The target is the transcriptional repressor TraM from Agrobacterium fabrum.

Target sequence: MESEDATLTKKVELRPLVGLTRGLHPADLEKLTIDAIRAHRRLVEKADELFQALPESYKSGKEVGGPQHLCYIEASIEMHAQMSAVSTLISILGYIPNATVN

Starting minibinder: MSEAERERRSKERKVQEALRKLIELFRRFQAAPDASPEENEQMAIELREAAHRYKEALKELRALQ

Here is the predicted structure of the unmutated complex.
């Protein structure tokens, strides 16, 4: 049975960011979070484009490896890593800021 | 408020909701107990599909001028 503390801890992937952002004014933290969301959008677009360009055998998992497949995997790694930063910053900020207004 | 402004705000809400759903899915999978290899593969598929929906919502918003 998971405790509530263990559940909250599992939601914060990049714990050093909690320390790094300690004491920031809310406006500065929001700017960092919006910038992280915008960076994530570019990585989502890149990874999606590379996935859609894969042959069907790679999309279905029947074939693996090779330069095109690794290029997609690298983009996906960057996207997931950035997602962890976005998720962590949103947890610290306490809400999902509106990045589309700016 | 004009029809164009209402449509833009609607697309903005769709983008924000798609991002919220992607974050919730990401967090749920990160909080899950150790999963089988088959479950990990399914998580990757679901995250990719949610990311695709987010990208499509962004594309729709950007199409408005």
């Amino acid at each position: 049975m998971e405790s509530e503390d263990a559940t909250l801890t599992k939601k914060v992937e990049l714990r050093p960011l909690v320390g790094l952002t300690r004491g920031l004014h809310p406006a500065d933290l929001e700017k960092l979070t919006i910038d992280a969301i915008r960076a994530h959008r570019r990585l989502v677009e890149k990874a999606d484009e590379l996935f859609q360009a894969l042959p069907e055998s790679y999309k279905s998992g029947k074939e693996v490896g090779g330069p095109q497949h690794l290029c997609y995997i690298e983009a996906s790694i960057e996207m997931h890593a950035q997602m962890s930063a976005v998720s962590t910053l949103i947890s610290i900020l306490g809400y999902i800021p509106n990045a589309t207004v700016n | 408020m004009s029809e164009a402004e209402r449509e833009r705000r609607s697309k903005e809400r769709k983008v924000q909701e798609a991002l919220r759903k992607l974050i919730e899915l990401f967090r749920r999978f990160q909080a899950a107990p150790d999963a089988s290899p088959e479950e990990n593969e399914q998580m990757a598929i679901e995250l990719r599909e949610a990311a695709h929906r987010y990208k499509e919502a962004l594309k729709e918003l950007r199409a408005l001028q």

Every structure and binding outcome here is a computed prediction, not a measurement.

What happens when the starting binder, the first parent, receives Q30K, A31W, L47S and Y54L? Its Gln30 touches target Glu13, Ala31 has no steady partner, Leu47 meets target His80, and Tyr54 lies against target Arg41 and Val44, hydrogen-bonding to the arginine.

Result: The variant is predicted to bind far more weakly and is dropped. Binder Lys30 forms a salt bridge with target Glu13, but Ser47 only grazes target His80 and Leu54 loses target Arg41. These losses may outweigh the new charge pair.

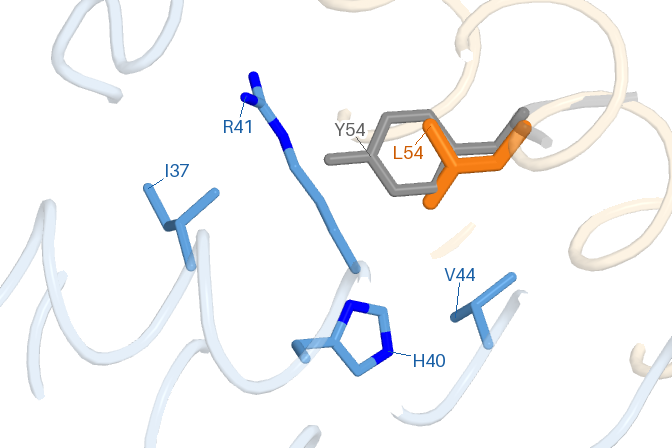
Y54L near target His40, Arg41 and Val44, with the old side chain gray, the new one orange and target residues blue. Dashes in these pictures mark polar contacts in a single prediction; the text goes by what most predictions agree on, which may be fewer bonds.

How do I23L and K59Q affect binding? Ile23, on the binder's first helix, contacts target Met83 and Ile96, while Lys59, on the second, has no steady contact.

Result: The pair is computed to be favorable, and this variant becomes the parent. Binder Leu23 keeps both partners and adds target Ser87 and Ile90, while Gln59 stays unengaged. Leucine branches farther from the backbone, which may suit this largely nonpolar patch.

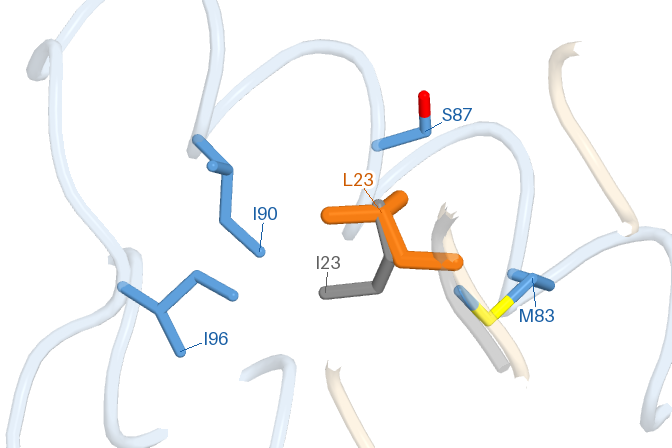
I23L among target Met83, Ser87, Ile90 and Ile96.

What follows from H52S and Y54T? Both rings sit on the binder's second helix, where His52 hydrogen-bonds to target Asp48 and Tyr54 to target Arg41.

Result: These replacements are predicted to be very damaging, so the parent stays. The binder cannot be placed reliably, leaving its contacts unknown. Serine and threonine can hydrogen-bond but may be too short here.

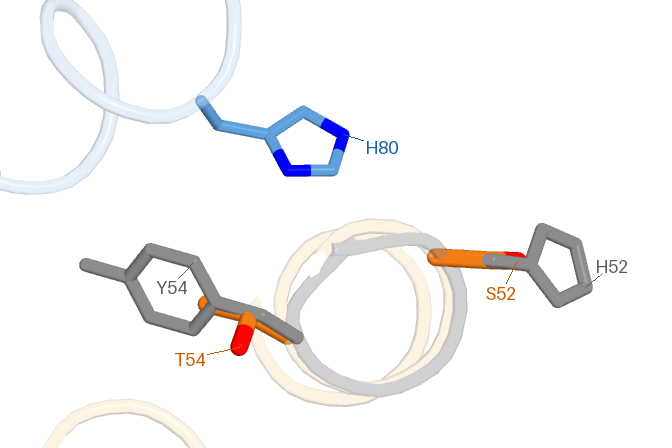
Y54T and H52S with target His80, the parent overlaid on the variant's pose.

How does a variant with F26L, R48F, H52Y and R62H fare? Binder Phe26 rests on target Glu13, Met83, Ser84 and Ser87. Binder Arg48, His52 and Arg62 engage target Phe51, Asp48 and Glu45, respectively.

Result: It is far inferior by the score and is discarded. Its position on the target is uncertain. Losing the ring of binder Phe26 or the charge of Arg62 could contribute, but no single replacement can be blamed.

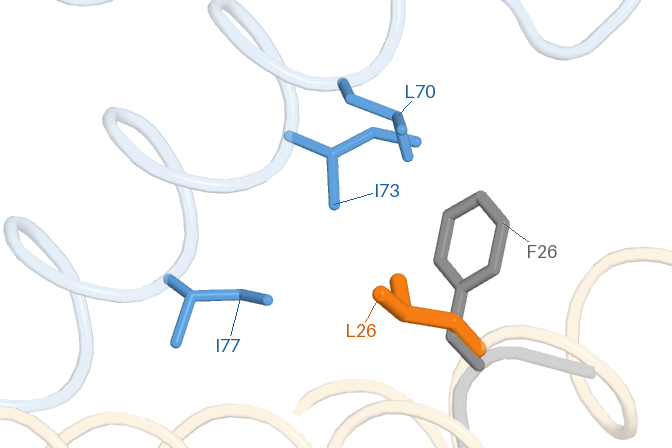
F26L with target Leu70, Ile73 and Ile77, the parent overlaid on the variant's pose.

What do two tyrosines, R20Y and K55Y, bring? Binder Arg20 leans on target Ile96, and Lys55 touches target Glu45 and forms a salt bridge with target Asp48.

Result: They are expected to hurt greatly and are not kept. Binder Tyr55 still touches both acids but cannot balance their charge. Tyr20 only brushes target Ile96, and binder Leu19 leaves target Ile37. New contacts near the target's N-terminus apparently fail to compensate.

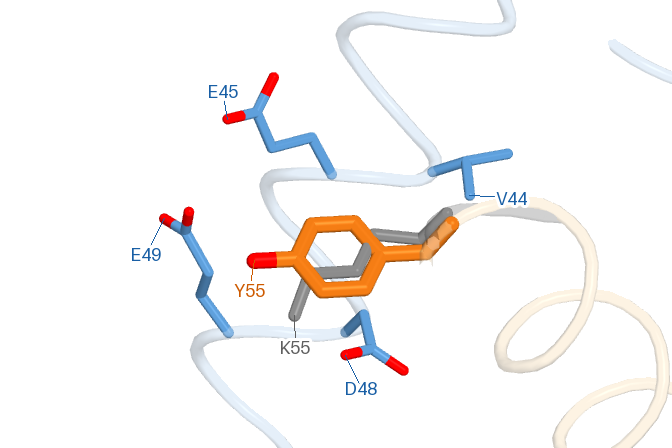
K55Y beside target Val44, Glu45, Asp48 and Glu49.

What is the effect of Q16A, L22I, H52Q and R62K? Binder Gln16 skims target Ile96 to Asn98, while binder Leu22, His52 and Arg62 contact target Met83, Asp48 and Glu45, respectively.

Result: Predicted binding is much weaker, and the parent remains. No trustworthy arrangement emerges, so contacts cannot explain why these mostly mild changes cost so much together.

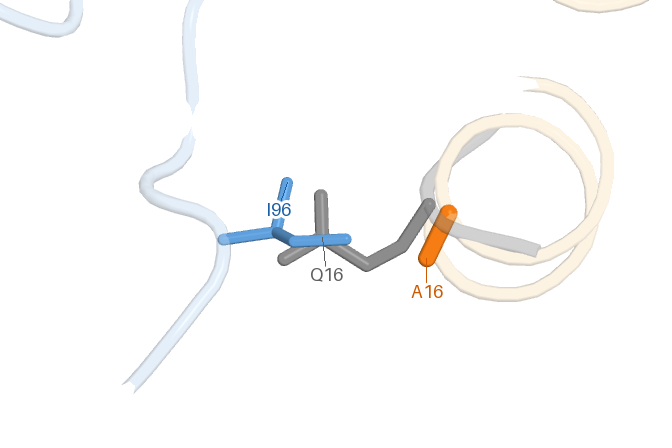
Q16A with target Ile96, the parent superimposed on the variant's pose.

How do R27Q and L47N compare with the parent? Binder Arg27 hydrogen-bonds to target Ser87 and Ser91, and Leu47 sits against target His80.

Result: The pair is predicted to be tolerated, with no real change, and is not adopted. Binder Asn47 still meets target His80, while Gln27 trades the serines for target Leu8 and Lys10, perhaps offsetting the lost hydrogen bonds.

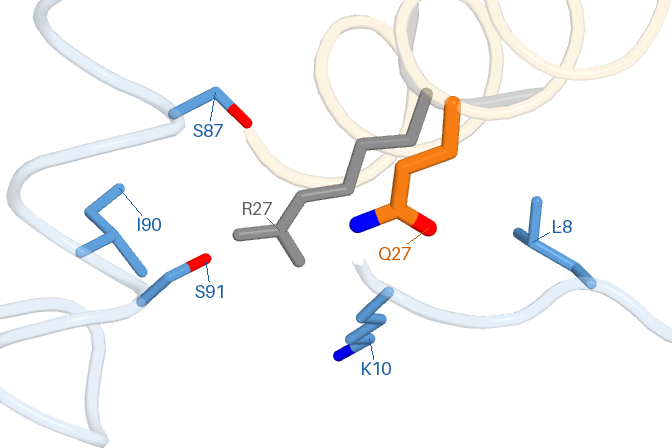
R27Q with target Leu8, Lys10, Ser87 and Ser91.

What comes of Q16H with R62S? Binder Gln16 lightly touches the target loop around Ile96, and Arg62 forms a salt bridge with target Glu45.

Result: The combination is computed to be unfavorable, so the parent stands. Binder His16 settles against target Ile96, but Ser62 has no steady partner. The missing salt bridge is a plausible cause.

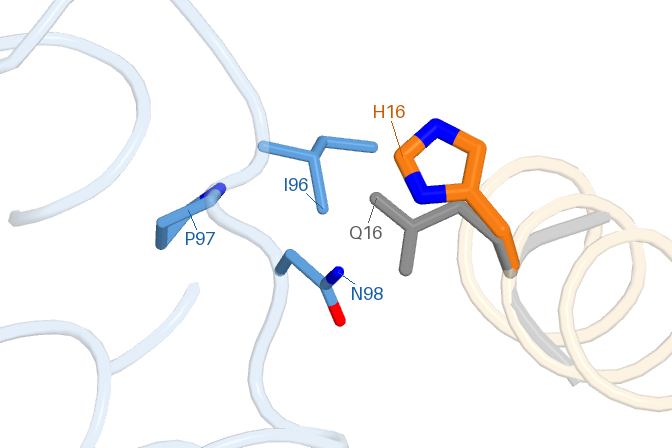
Q16H beside target Ile96, Pro97 and Asn98.

What if the binder's second helix takes A51L, H52K, Y54R and L61H? Its Ala51 grazes target Val44 and Met79, His52 and Tyr54 hydrogen-bond to target Asp48 and Arg41, and Leu61 touches target Thr100.

Result: The variant is predicted to bind much more weakly and is set aside. Its placement is unreliable, so explanations are tentative: binder Arg54 may repel target Arg41, and leucine may crowd the space alanine occupied.

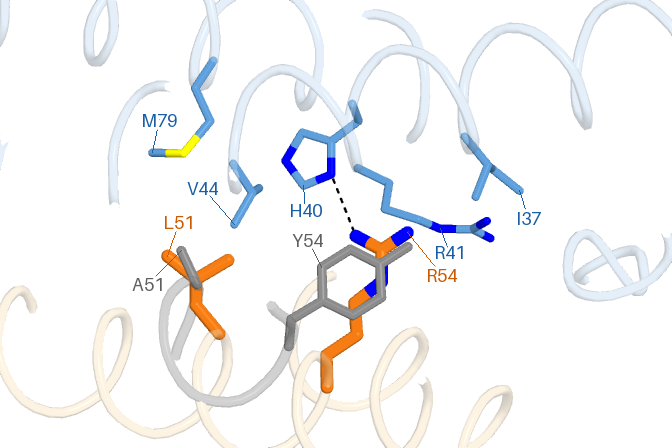
Y54R and A51L with target Arg41, Val44 and Met79.

How does the binder respond to E12T, F26D, R48L and Y54G? Its Glu12 contacts target Thr100, Phe26 the patch around target Met83, Arg48 target Phe51, and Tyr54 target Arg41 and Val44.

Result: The set is computed to be highly unfavorable and is rejected. No dependable binding geometry is found. Removing two aromatic rings probably sacrifices packing, and glycine may also loosen the helix.

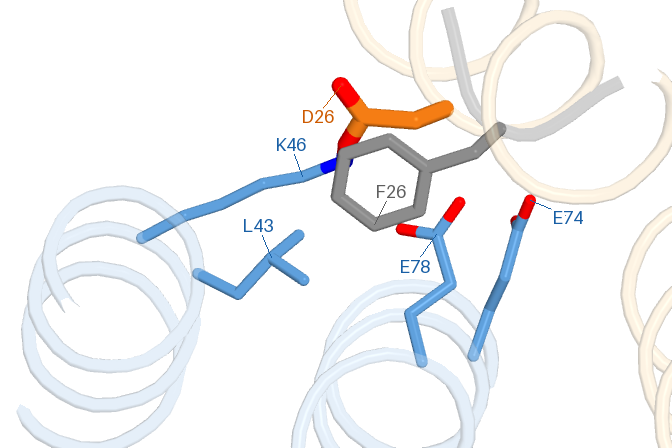
F26D with target Leu43, Lys46, Glu74 and Glu78, the parent superimposed on the variant's pose.

What changes with L19F and R62K? Binder Leu19 lies against target Ile37, and Arg62 pairs with target Glu45.

Result: This variant is predicted to bind slightly more tightly and becomes the parent. Binder Phe19 contacts target Met83, Val86, Ile90 and Ile96 instead, and Lys62 preserves the salt bridge. The ring probably covers the nonpolar patch more fully, though binder Leu22 largely loses target Met83.

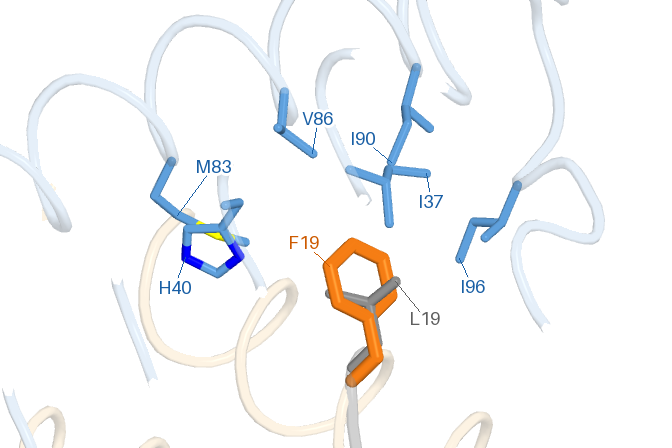
L19F among target Ile37, Met83, Val86, Ile90 and Ile96.

Where do F19L, L22Y, A35P and L61A lead? Binder Phe19 occupies that nonpolar patch, Leu22 skims target His40 and Met83, and binder Ala35 and Leu61 have no steady contacts in this parent.

Result: The variant is about equal by the score, and the parent is retained. Binder Leu19 returns to target Ile37, Tyr22 rests on target His40 and Met83, and binder Arg8, Glu12 and Ala61 engage target Val101. These gains may balance losing the phenylalanine and the contact between binder Leu47 and target His80.

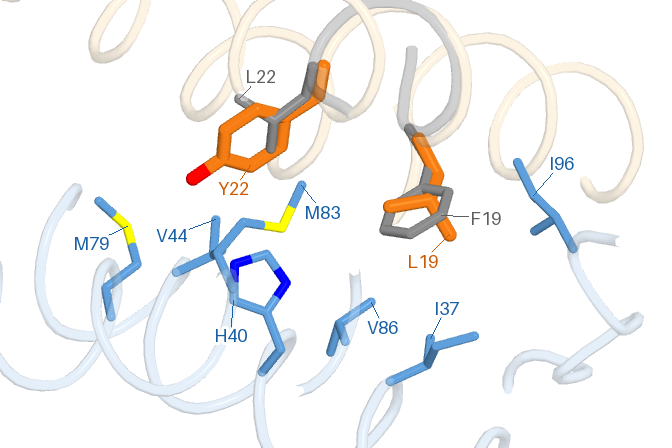
F19L and L22Y with target Ile37, His40, Met83 and Val86.

What do E12W and H52R do? Binder Glu12 now lacks a steady partner, while His52 hydrogen-bonds to target Asp48.

Result: They are expected to hurt and are left behind. Binder Trp12 spreads over target Asn98 to Val101, but Arg52 scarcely meets target Asp48, and binder Leu23, Tyr54 and Lys55 lose some packing. Opposite charge alone seems insufficient to replace histidine's fit, although the bulky tryptophan could also be responsible.

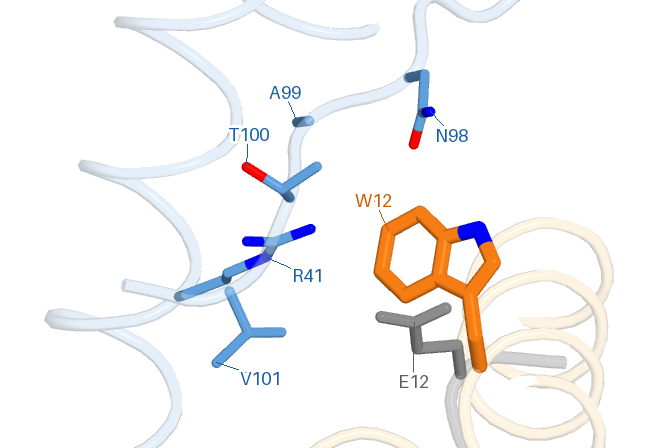
E12W alongside target Asn98, Ala99, Thr100 and Val101.

What about M1L, E12Q, A35P and L61A? None of these binder residues steadily touches the target; Met1 and Ala35 lie in loops, Glu12 and Leu61 in helices.

Result: The replacements are predicted to be advantageous, making this variant the parent. Binder Gln12 hydrogen-bonds to the backbone of target Val101, binder Val15 and Ala61 nestle against that valine, and Gln65 reaches target Asn102. The smaller alanine may make room for the target's tail while glutamine holds it, though neither is tested alone.

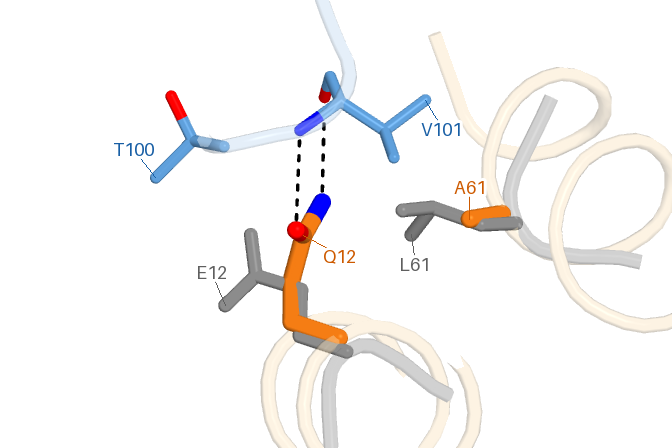
E12Q and L61A beside target Thr100 and Val101.

How do F26S and H52D fare? Binder Phe26 covers target Glu13, Met83, Ser84 and Ser87, and His52 still hydrogen-bonds to target Asp48.

Result: The variant is inferior by the score, and the parent stays. Binder Ser26 retains only target Met83, Asp52 sits close to target Asp48, and binder Gln16 and Gln30 lose hydrogen bonds. Reduced packing and repulsion between the acids are likely reasons.

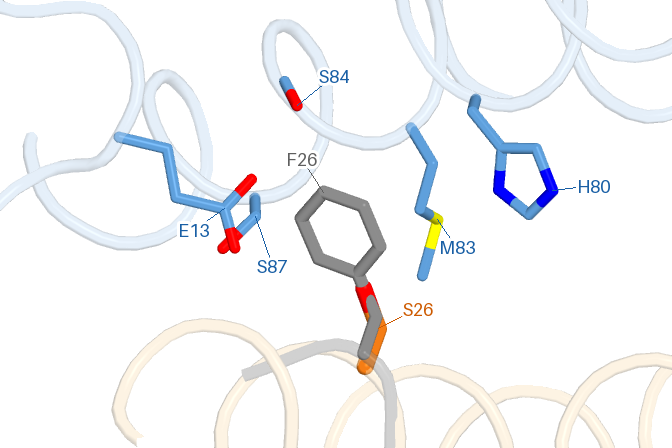
F26S with target Glu13, Met83, Ser84 and Ser87.

The best design overall carries M1L, E12Q, L19F, I23L, A35P, K59Q, L61A and R62K, and is predicted to bind far more tightly than the start.

Final sequence: LSEAERERRSKQRKVQEAFRKLLELFRRFQAAPDPSPEENEQMAIELREAAHRYKEALQEAKALQ

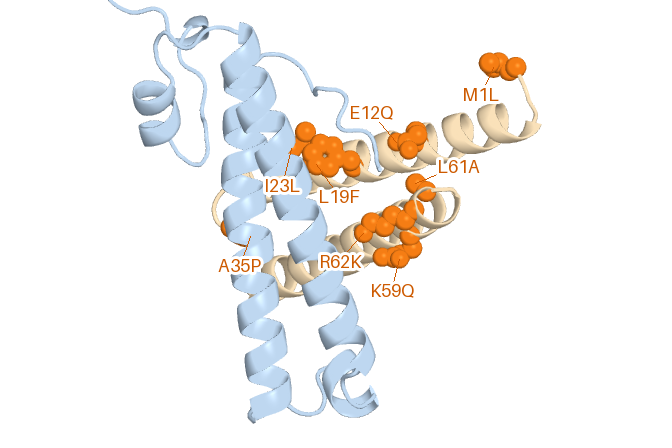
The final complex, with the target pale blue, the binder pale orange and side chains differing from the start as orange spheres.

Against TraM, the predictions favor hydrophobic side chains along the binder's first helix, with Phe19, Leu23 and Phe26 covering the surface around target Met83. On the second helix they favor hydrogen-bonding rings, His52 for target Asp48 and Tyr54 for target Arg41, plus positive charges at binder positions 55 and 62 facing target Asp48 and Glu45. Binder Gln12 and a small Ala61 appear to suit the target's tail at Val101.

Because replacements always come in groups, each preference is an inference. Still, the predictions argue against removing the rings at binder positions 26 and 54, replacing His52, neutralizing positions 55 or 62, or placing like charges opposite target Arg41 and Asp48.